# Mutating a minibinder against glycine cleavage system protein H

The target is glycine cleavage system protein H from Lapidilactobacillus.

Target sequence: MTEQTYFWQEKMANGQIKLGLNQSAREELGQVKYAELPQVDQKLAIGDTLLAVEAQKMVQDLPTPIAGRIVATHEALTTTPELLDTDDDQENWIAIVDQD

Starting binder sequence: SSEEERILKALAVSKSPEDQLLFLKIRLRVAERELAEAKAAAAEMSPEEARREIEVAERIRDRLLRKIEEAERRLNQ

All structures and binding effects described here are predicted by computation, not measured at the bench.

## Trial 1: R59Q/I60V

Scoring of R59Q/I60V against the target places it far above the starting design in predicted binding. On binder helix 3, Q59 settles against target V59, which the arginine only grazes. V60, a carbon shorter than isoleucine, keeps target E54 but gives up target V59. Trimming these neighbors may let the helix sit better, though neither can be credited alone. This variant becomes the baseline.

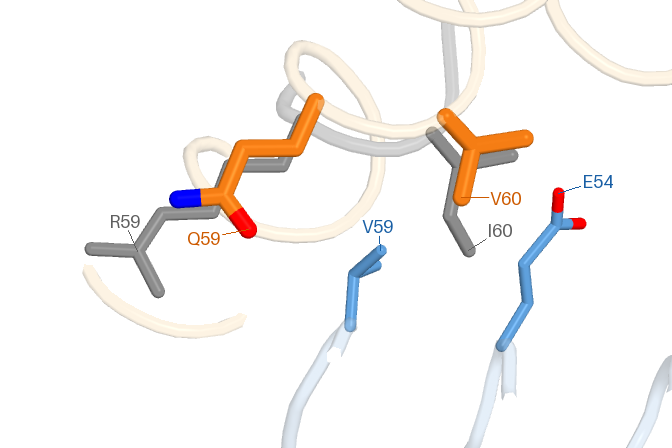
Binder mutations I60V and R59Q beside target E54 and V59, with old side chains gray, new ones orange and target residues blue. Throughout, dashed lines are the polar contacts of just the one model drawn; the text follows the consensus of the predictions, so the two can differ.

## Trial 2: K9A/V30R

K9A/V30R is predicted to be strongly unfavorable for binding. On binder helix 1, K9 lies against target T79, which alanine can hardly reach. Binder position 30, on helix 2, has no steady target contact as valine or arginine. The lost packing may matter, but so may an indirect effect of R30.

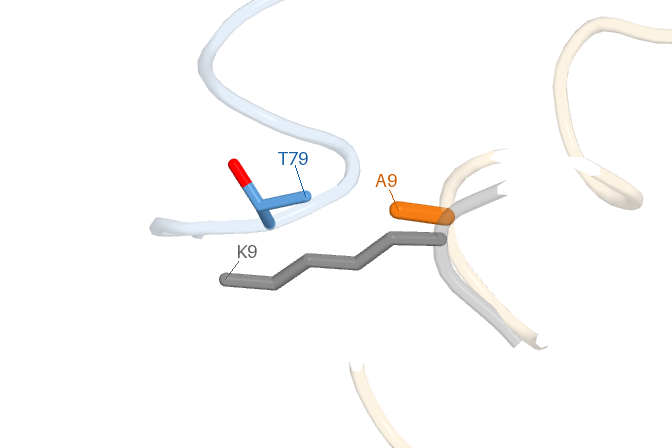
K9A near target T79, with the old binder laid onto the new pose.

## Trial 3: F23Y/V60R

With F23Y/V60R, the modelled binder holds the target much less firmly. F23, on binder helix 2, rests against target Y34, and tyrosine nearly loses that contact. R60 still touches target E54 and hydrogen-bonds to the backbone of target A55, but brings its positive charge close to target K33. Poorer aromatic packing and repulsion could both contribute.

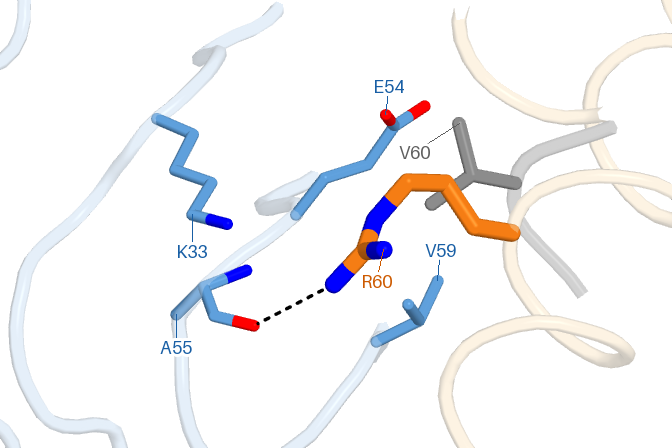
V60R among target K33, E54, A55 and V59.

## Trial 4: V60A/R63W

When V60A/R63W is applied, the predicted grip on the target weakens sharply. On binder helix 3, W63 touches target Y34, A52 and V59 and hydrogen-bonds to D61, but sacrifices the arginine's salt bridges to target E36 and E54. A60 only skims the surface. Binder K67 gains a bridge to target D61, while binder Q59 loses its packing and binder E34 approaches the like-charged target E54. The new contacts apparently cannot cover these costs.

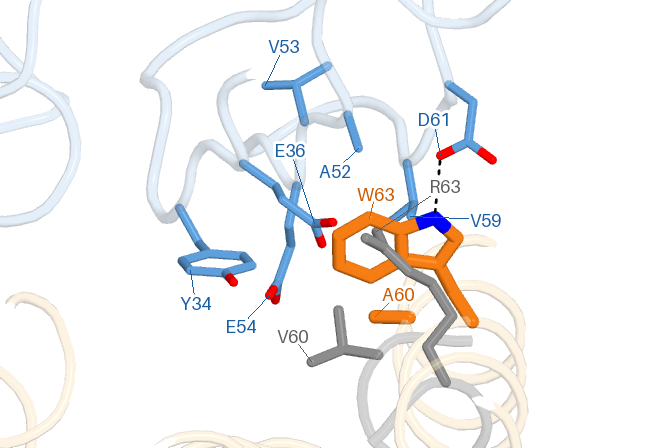
R63W and V60A with target Y34, E36, A52, V53, E54, V59 and D61.

## Trial 5: F23L/V60T

All told, the F23L/V60T variant is predicted to bind far more weakly. It cannot be placed reliably on the target, so only the old contacts guide us. Leucine removes the ring lying against target Y34, and threonine puts a hydroxyl where a valine methyl sits in the contact with target E54. Either could spoil the packing.

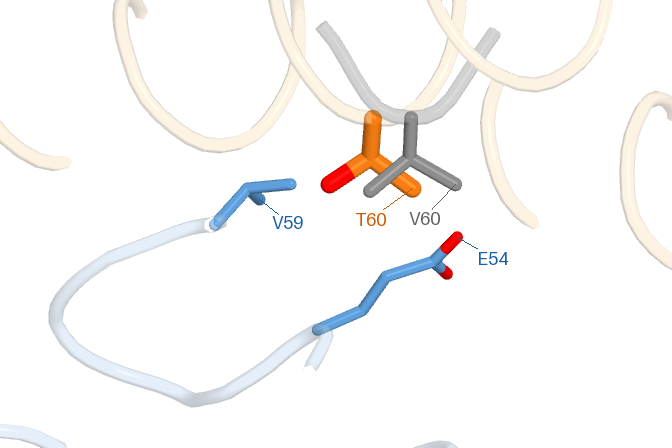
V60T beside target E54 and V59.

## Trial 6: R63H/K67R

R63H/K67R falls far below the baseline in predicted binding. H63 hydrogen-bonds to target E36 and touches E54 and V59, but the arginine's salt bridges are gone. R67, further along helix 3, keeps the lysine's bridge to target E36, and binder V60 shifts from target E54 to V59. A short, mostly neutral histidine is probably a poor substitute beside these acids.

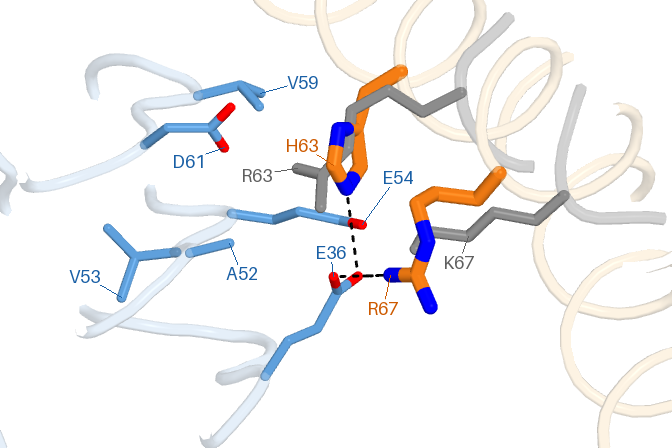
R63H and K67R with target E36, A52, V53, E54, V59 and D61.

## Trial 7: F23R/V60K

F23R/V60K is computed to be highly unfavorable for binding, and its docking is uncertain. The binder's phenyl ring against target Y34 and its valine against target E54 both become long, charged side chains. Although the target has acids nearby, these positions seem to need nonpolar packing more than extra positive charge.

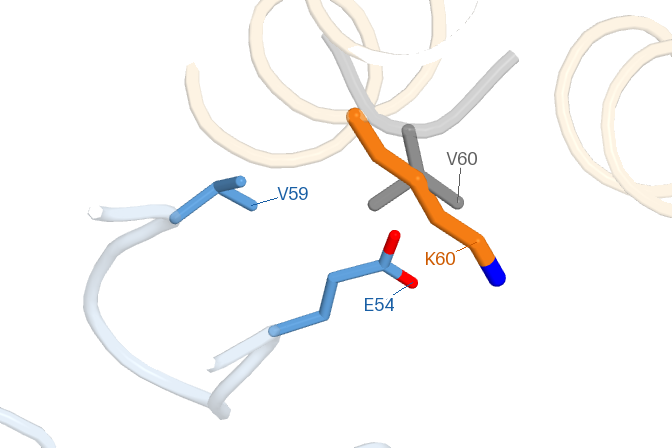
V60K beside target E54 and V59.

## Trial 8: K9R/A12F

With K9R/A12F, the binder is expected to hold the target much more loosely. No dependable binding geometry emerges. On baseline helix 1, K9 leans on target T79 and A12 brushes target T78. Arginine preserves the charge, so crowding by the phenylalanine is a tempting explanation, but the two effects are not separated.

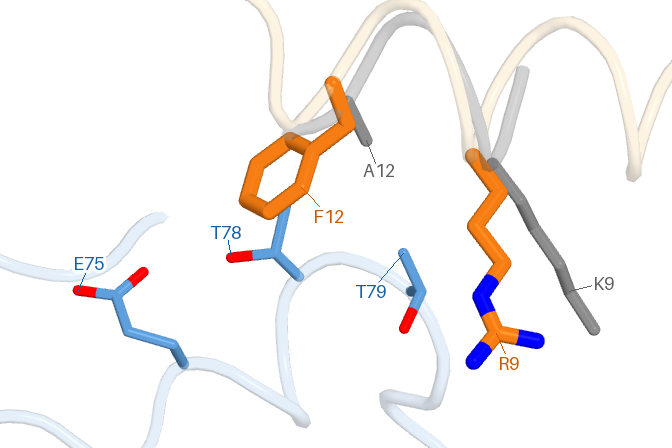
A12F and K9R near target E75, T78 and T79, with the variant laid onto the earlier design's pose.

## Trial 9: A43G/R63Y

When A43G/R63Y is applied, predicted binding strengthens greatly. Y63 gives up the arginine's bridges to target E36 and E54, lying instead against target V59 and D61 and hydrogen-bonding to D61. Around it, binder R27 adds a bridge to target E36, binder E34 pairs with target K33, and binder V60 regains target V59. Binder Q59 loses its packing, and binder K67 leaves target E36 for D61.

Tyrosine seems to suit this partly nonpolar, partly acidic spot while R27 serves both glutamates. G43, on helix 2, makes no steady target contact, but an indirect contribution remains possible. Both mutations enter the baseline.

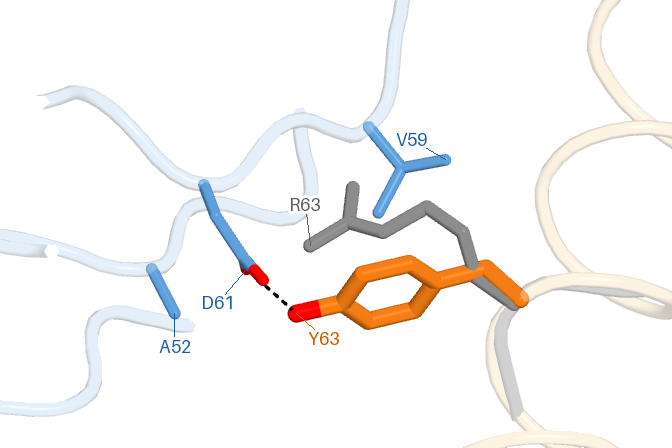
R63Y with target A52, V59 and D61, the old binder laid onto the new pose.

## Trial 10: V60Y/Y63H/K67S

All told, the V60Y/Y63H/K67S variant binds far more weakly in the prediction, with no trustworthy placement. Helix 3 gains bulk against target E54 and V59, loses the tyrosine that reaches target D61, and loses the lysine bridging to that same aspartate. Any of these could be responsible.

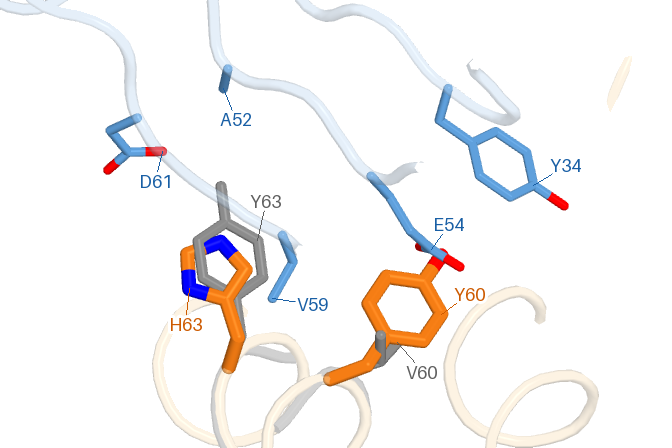
V60Y and Y63H near target Y34, A52, E54, V59 and D61, with the variant laid onto the earlier design's pose.

## Trial 11: A12T/R27S

The calculation puts A12T/R27S far below the baseline and leaves its orientation unresolved. R27, on binder helix 2, lies against target Y34 while bridging to E36 and E54, and serine has neither the reach nor the charge for this. That looks costlier than enlarging binder A12 at its light contact with target T78, though the mutations are not tested apart.

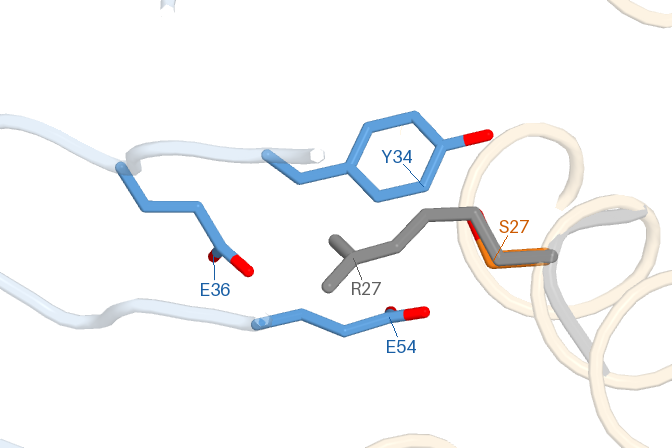
R27S near target Y34, E36 and E54, with the variant laid onto the earlier design's pose.

## Trial 12: V56M/V60R

V56M/V60R is predicted to be unfavorable for binding, by a clear but not drastic margin. On helix 3, M56 keeps the valine's contact with target K57 and adds target M58. R60 bridges to target E54 and hydrogen-bonds to the backbone of target A55 and Q56, but leaves target V59. The contacts do not readily explain the decline; perhaps ordering two flexible side chains costs more than it returns.

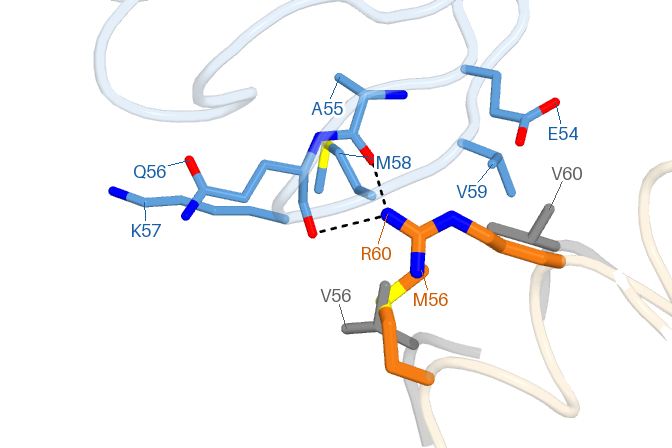
V60R and V56M with target E54, A55, Q56, K57, M58 and V59.

## Trial 13: K15Y/R27D

With K15Y/R27D, the binder's predicted hold is much weaker, and its position on the target is uncertain. Aspartate puts negative charge where R27 pairs with target E36 and E54, so repulsion is plausible. K15, in a binder loop, has only a glancing contact with target E75, and the tyrosine's share of the loss is unknown.

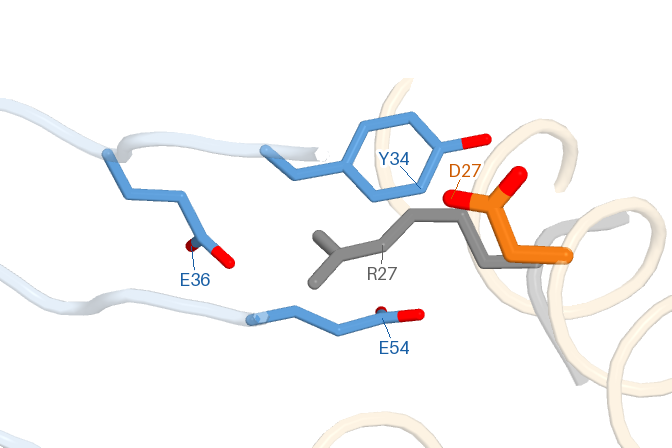
R27D near target Y34, E36 and E54, with the variant laid onto the earlier design's pose.

## Trial 14: A12E/K15Y

When A12E/K15Y is applied, binding is expected to weaken severely. The model finds no convincing arrangement, although the original residues only brush target T78 and E75. Adding an acid and removing a lysine near target E75 may be unfavorable, or the bulkier side chains may not fit.

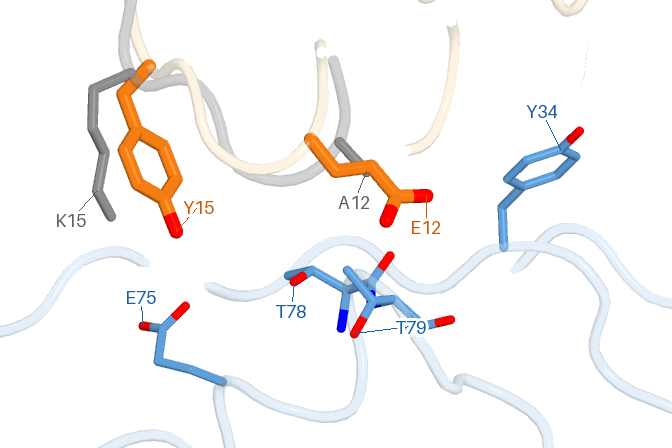
K15Y and A12E near target Y34, E75, T78 and T79, with the variant laid onto the earlier design's pose.

## Trial 15: A57Y/Q59R

All told, the A57Y/Q59R variant is predicted to bind about as well as the baseline, which stays in place. Binder position 57, on helix 3, has no steady target contact before or after, and binder position 59 only grazes target V59 either way. Restoring R59 at no evident cost hints that I60V matters more in trial 1, although the surroundings now differ.

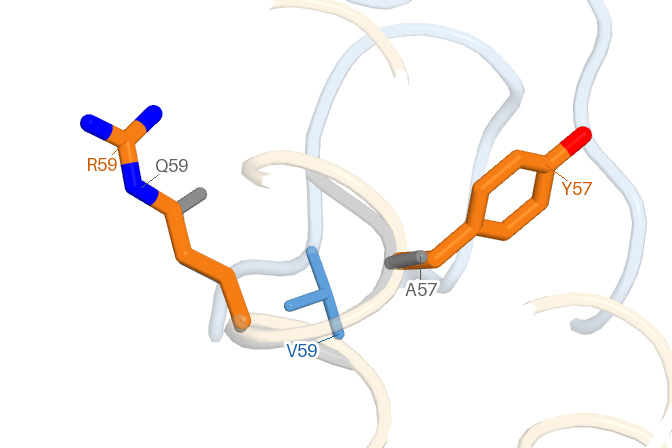
Q59R and A57Y with target V59.

## Trial 16: R27W/E34A

Scoring of R27W/E34A places its predicted binding far below the baseline, without a reliable model of the complex. Tryptophan might lie against target Y34, but cannot replace the arginine's salt bridges to E36 and E54. Alanine also removes the bridge from binder E34 to target K33, so helix 2 is stripped of its charge pairing with the target.

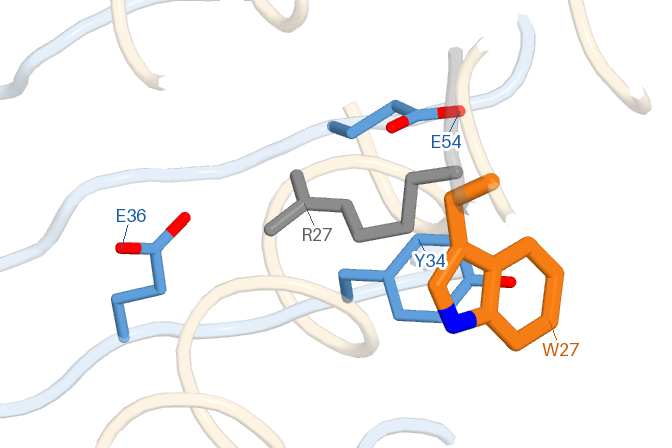
R27W near target Y34, E36 and E54, with the variant laid onto the earlier design's pose.

## Trial 17: I26M/E34N/K67R

I26M/E34N/K67R is predicted to be favorable for binding, a clear if not large gain. R67 bridges to target E36, whereas the lysine pairs with D61. N34 retains only a faint contact with target K33, so that salt bridge appears dispensable. Binder position 26, on helix 2, has no steady target contact in either form.

Arginine's broad charged group may suit E36, but K67R also appears in the weaker variant of trial 6, and nothing isolates its effect. All three mutations join the baseline.

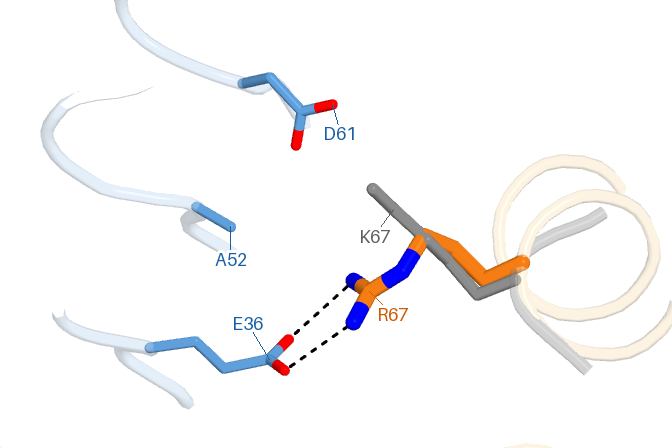
K67R with target E36, A52 and D61.

## Trial 18: V60F/R67H

With V60F/R67H, the binder is computed to hold the target far less firmly, and its docking is unresolved. Phenylalanine may be too large where valine fits against target E54 and V59, while histidine probably cannot sustain the salt bridge to target E36.

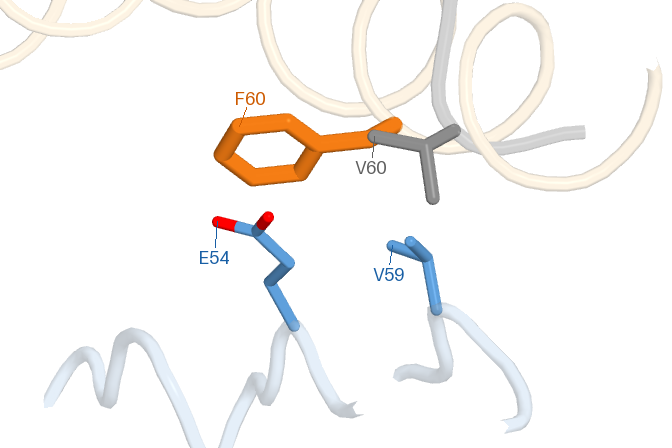
V60F beside target E54 and V59.

## Trial 19: K15D/Y63F

When K15D/Y63F is applied, predicted binding drops steeply and no credible placement remains. Phenylalanine keeps the ring but lacks the hydroxyl for hydrogen bonding to target D61, and D15 brings an acid near target E75. The hydroxyl may well matter, but every variant altering binder K15 also fares badly.

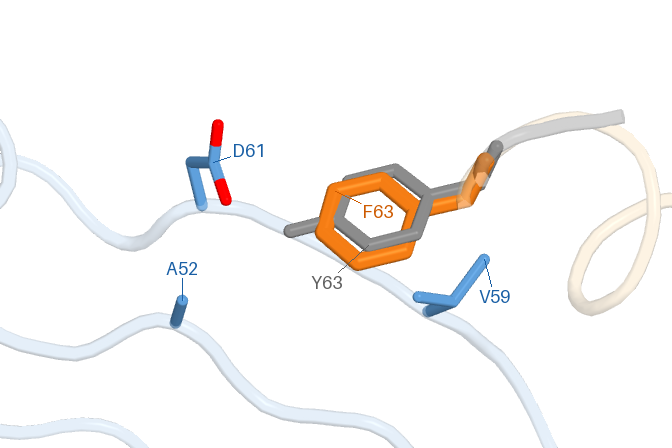
Y63F near target A52, V59 and D61, with the variant laid onto the earlier design's pose.

## The final design

The best design is that of trial 17, carrying I26M/E34N/A43G/R59Q/I60V/Y63H's counterpart R63Y/K67R changes accumulated in trials 1, 9 and 17, with tyrosine at position 63. Its predicted binding is far better than the starting design's, and its interface is modelled with confidence.

Final binder sequence: SSEEERILKALAVSKSPEDQLLFLKMRLRVAERNLAEAKAAAGEMSPEEARREIEVAEQVRDYLLRRIEEAERRLNQ

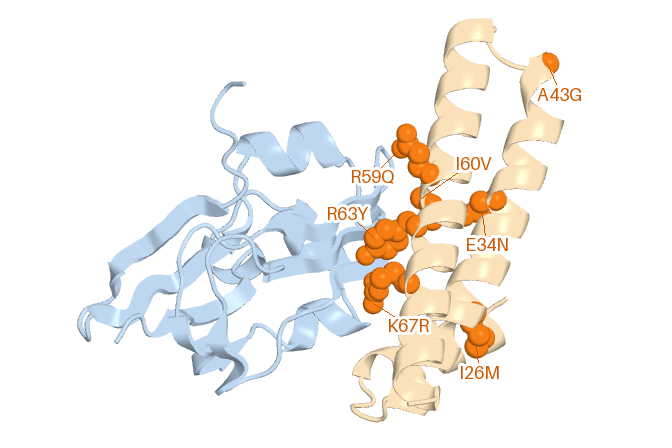
The final complex, with the target pale blue, the binder pale orange and side chains that differ from the start as orange spheres.

## What this target wants from a binder

The predictions favor packing against the target's strands at Y34 and V59, combined with polar partners for E36, E54 and D61. On binder helix 2, that means phenylalanine at 23 against target Y34, and arginine at 27 to touch the same ring and bridge to E36 and E54. On helix 3, they favor a compact valine at 60 against target E54 and V59, tyrosine at 63 to cover V59 and hydrogen-bond to D61, and a long cation at 67, here arginine paired with E36. At the edges, binder V56 meets target K57 and binder V13 meets target T78.

The predictions argue against replacing binder F23 or R27, putting aromatic, polar, charged or very small residues at 60, using histidine, tryptophan or phenylalanine at 63, and enlarging A12 or replacing K15. Each of these was tested alongside other mutations, so the preferences are inferred. Additional contacts alone do not ensure stronger predicted binding; the favored side chains match both the space and the charge of the surface they face.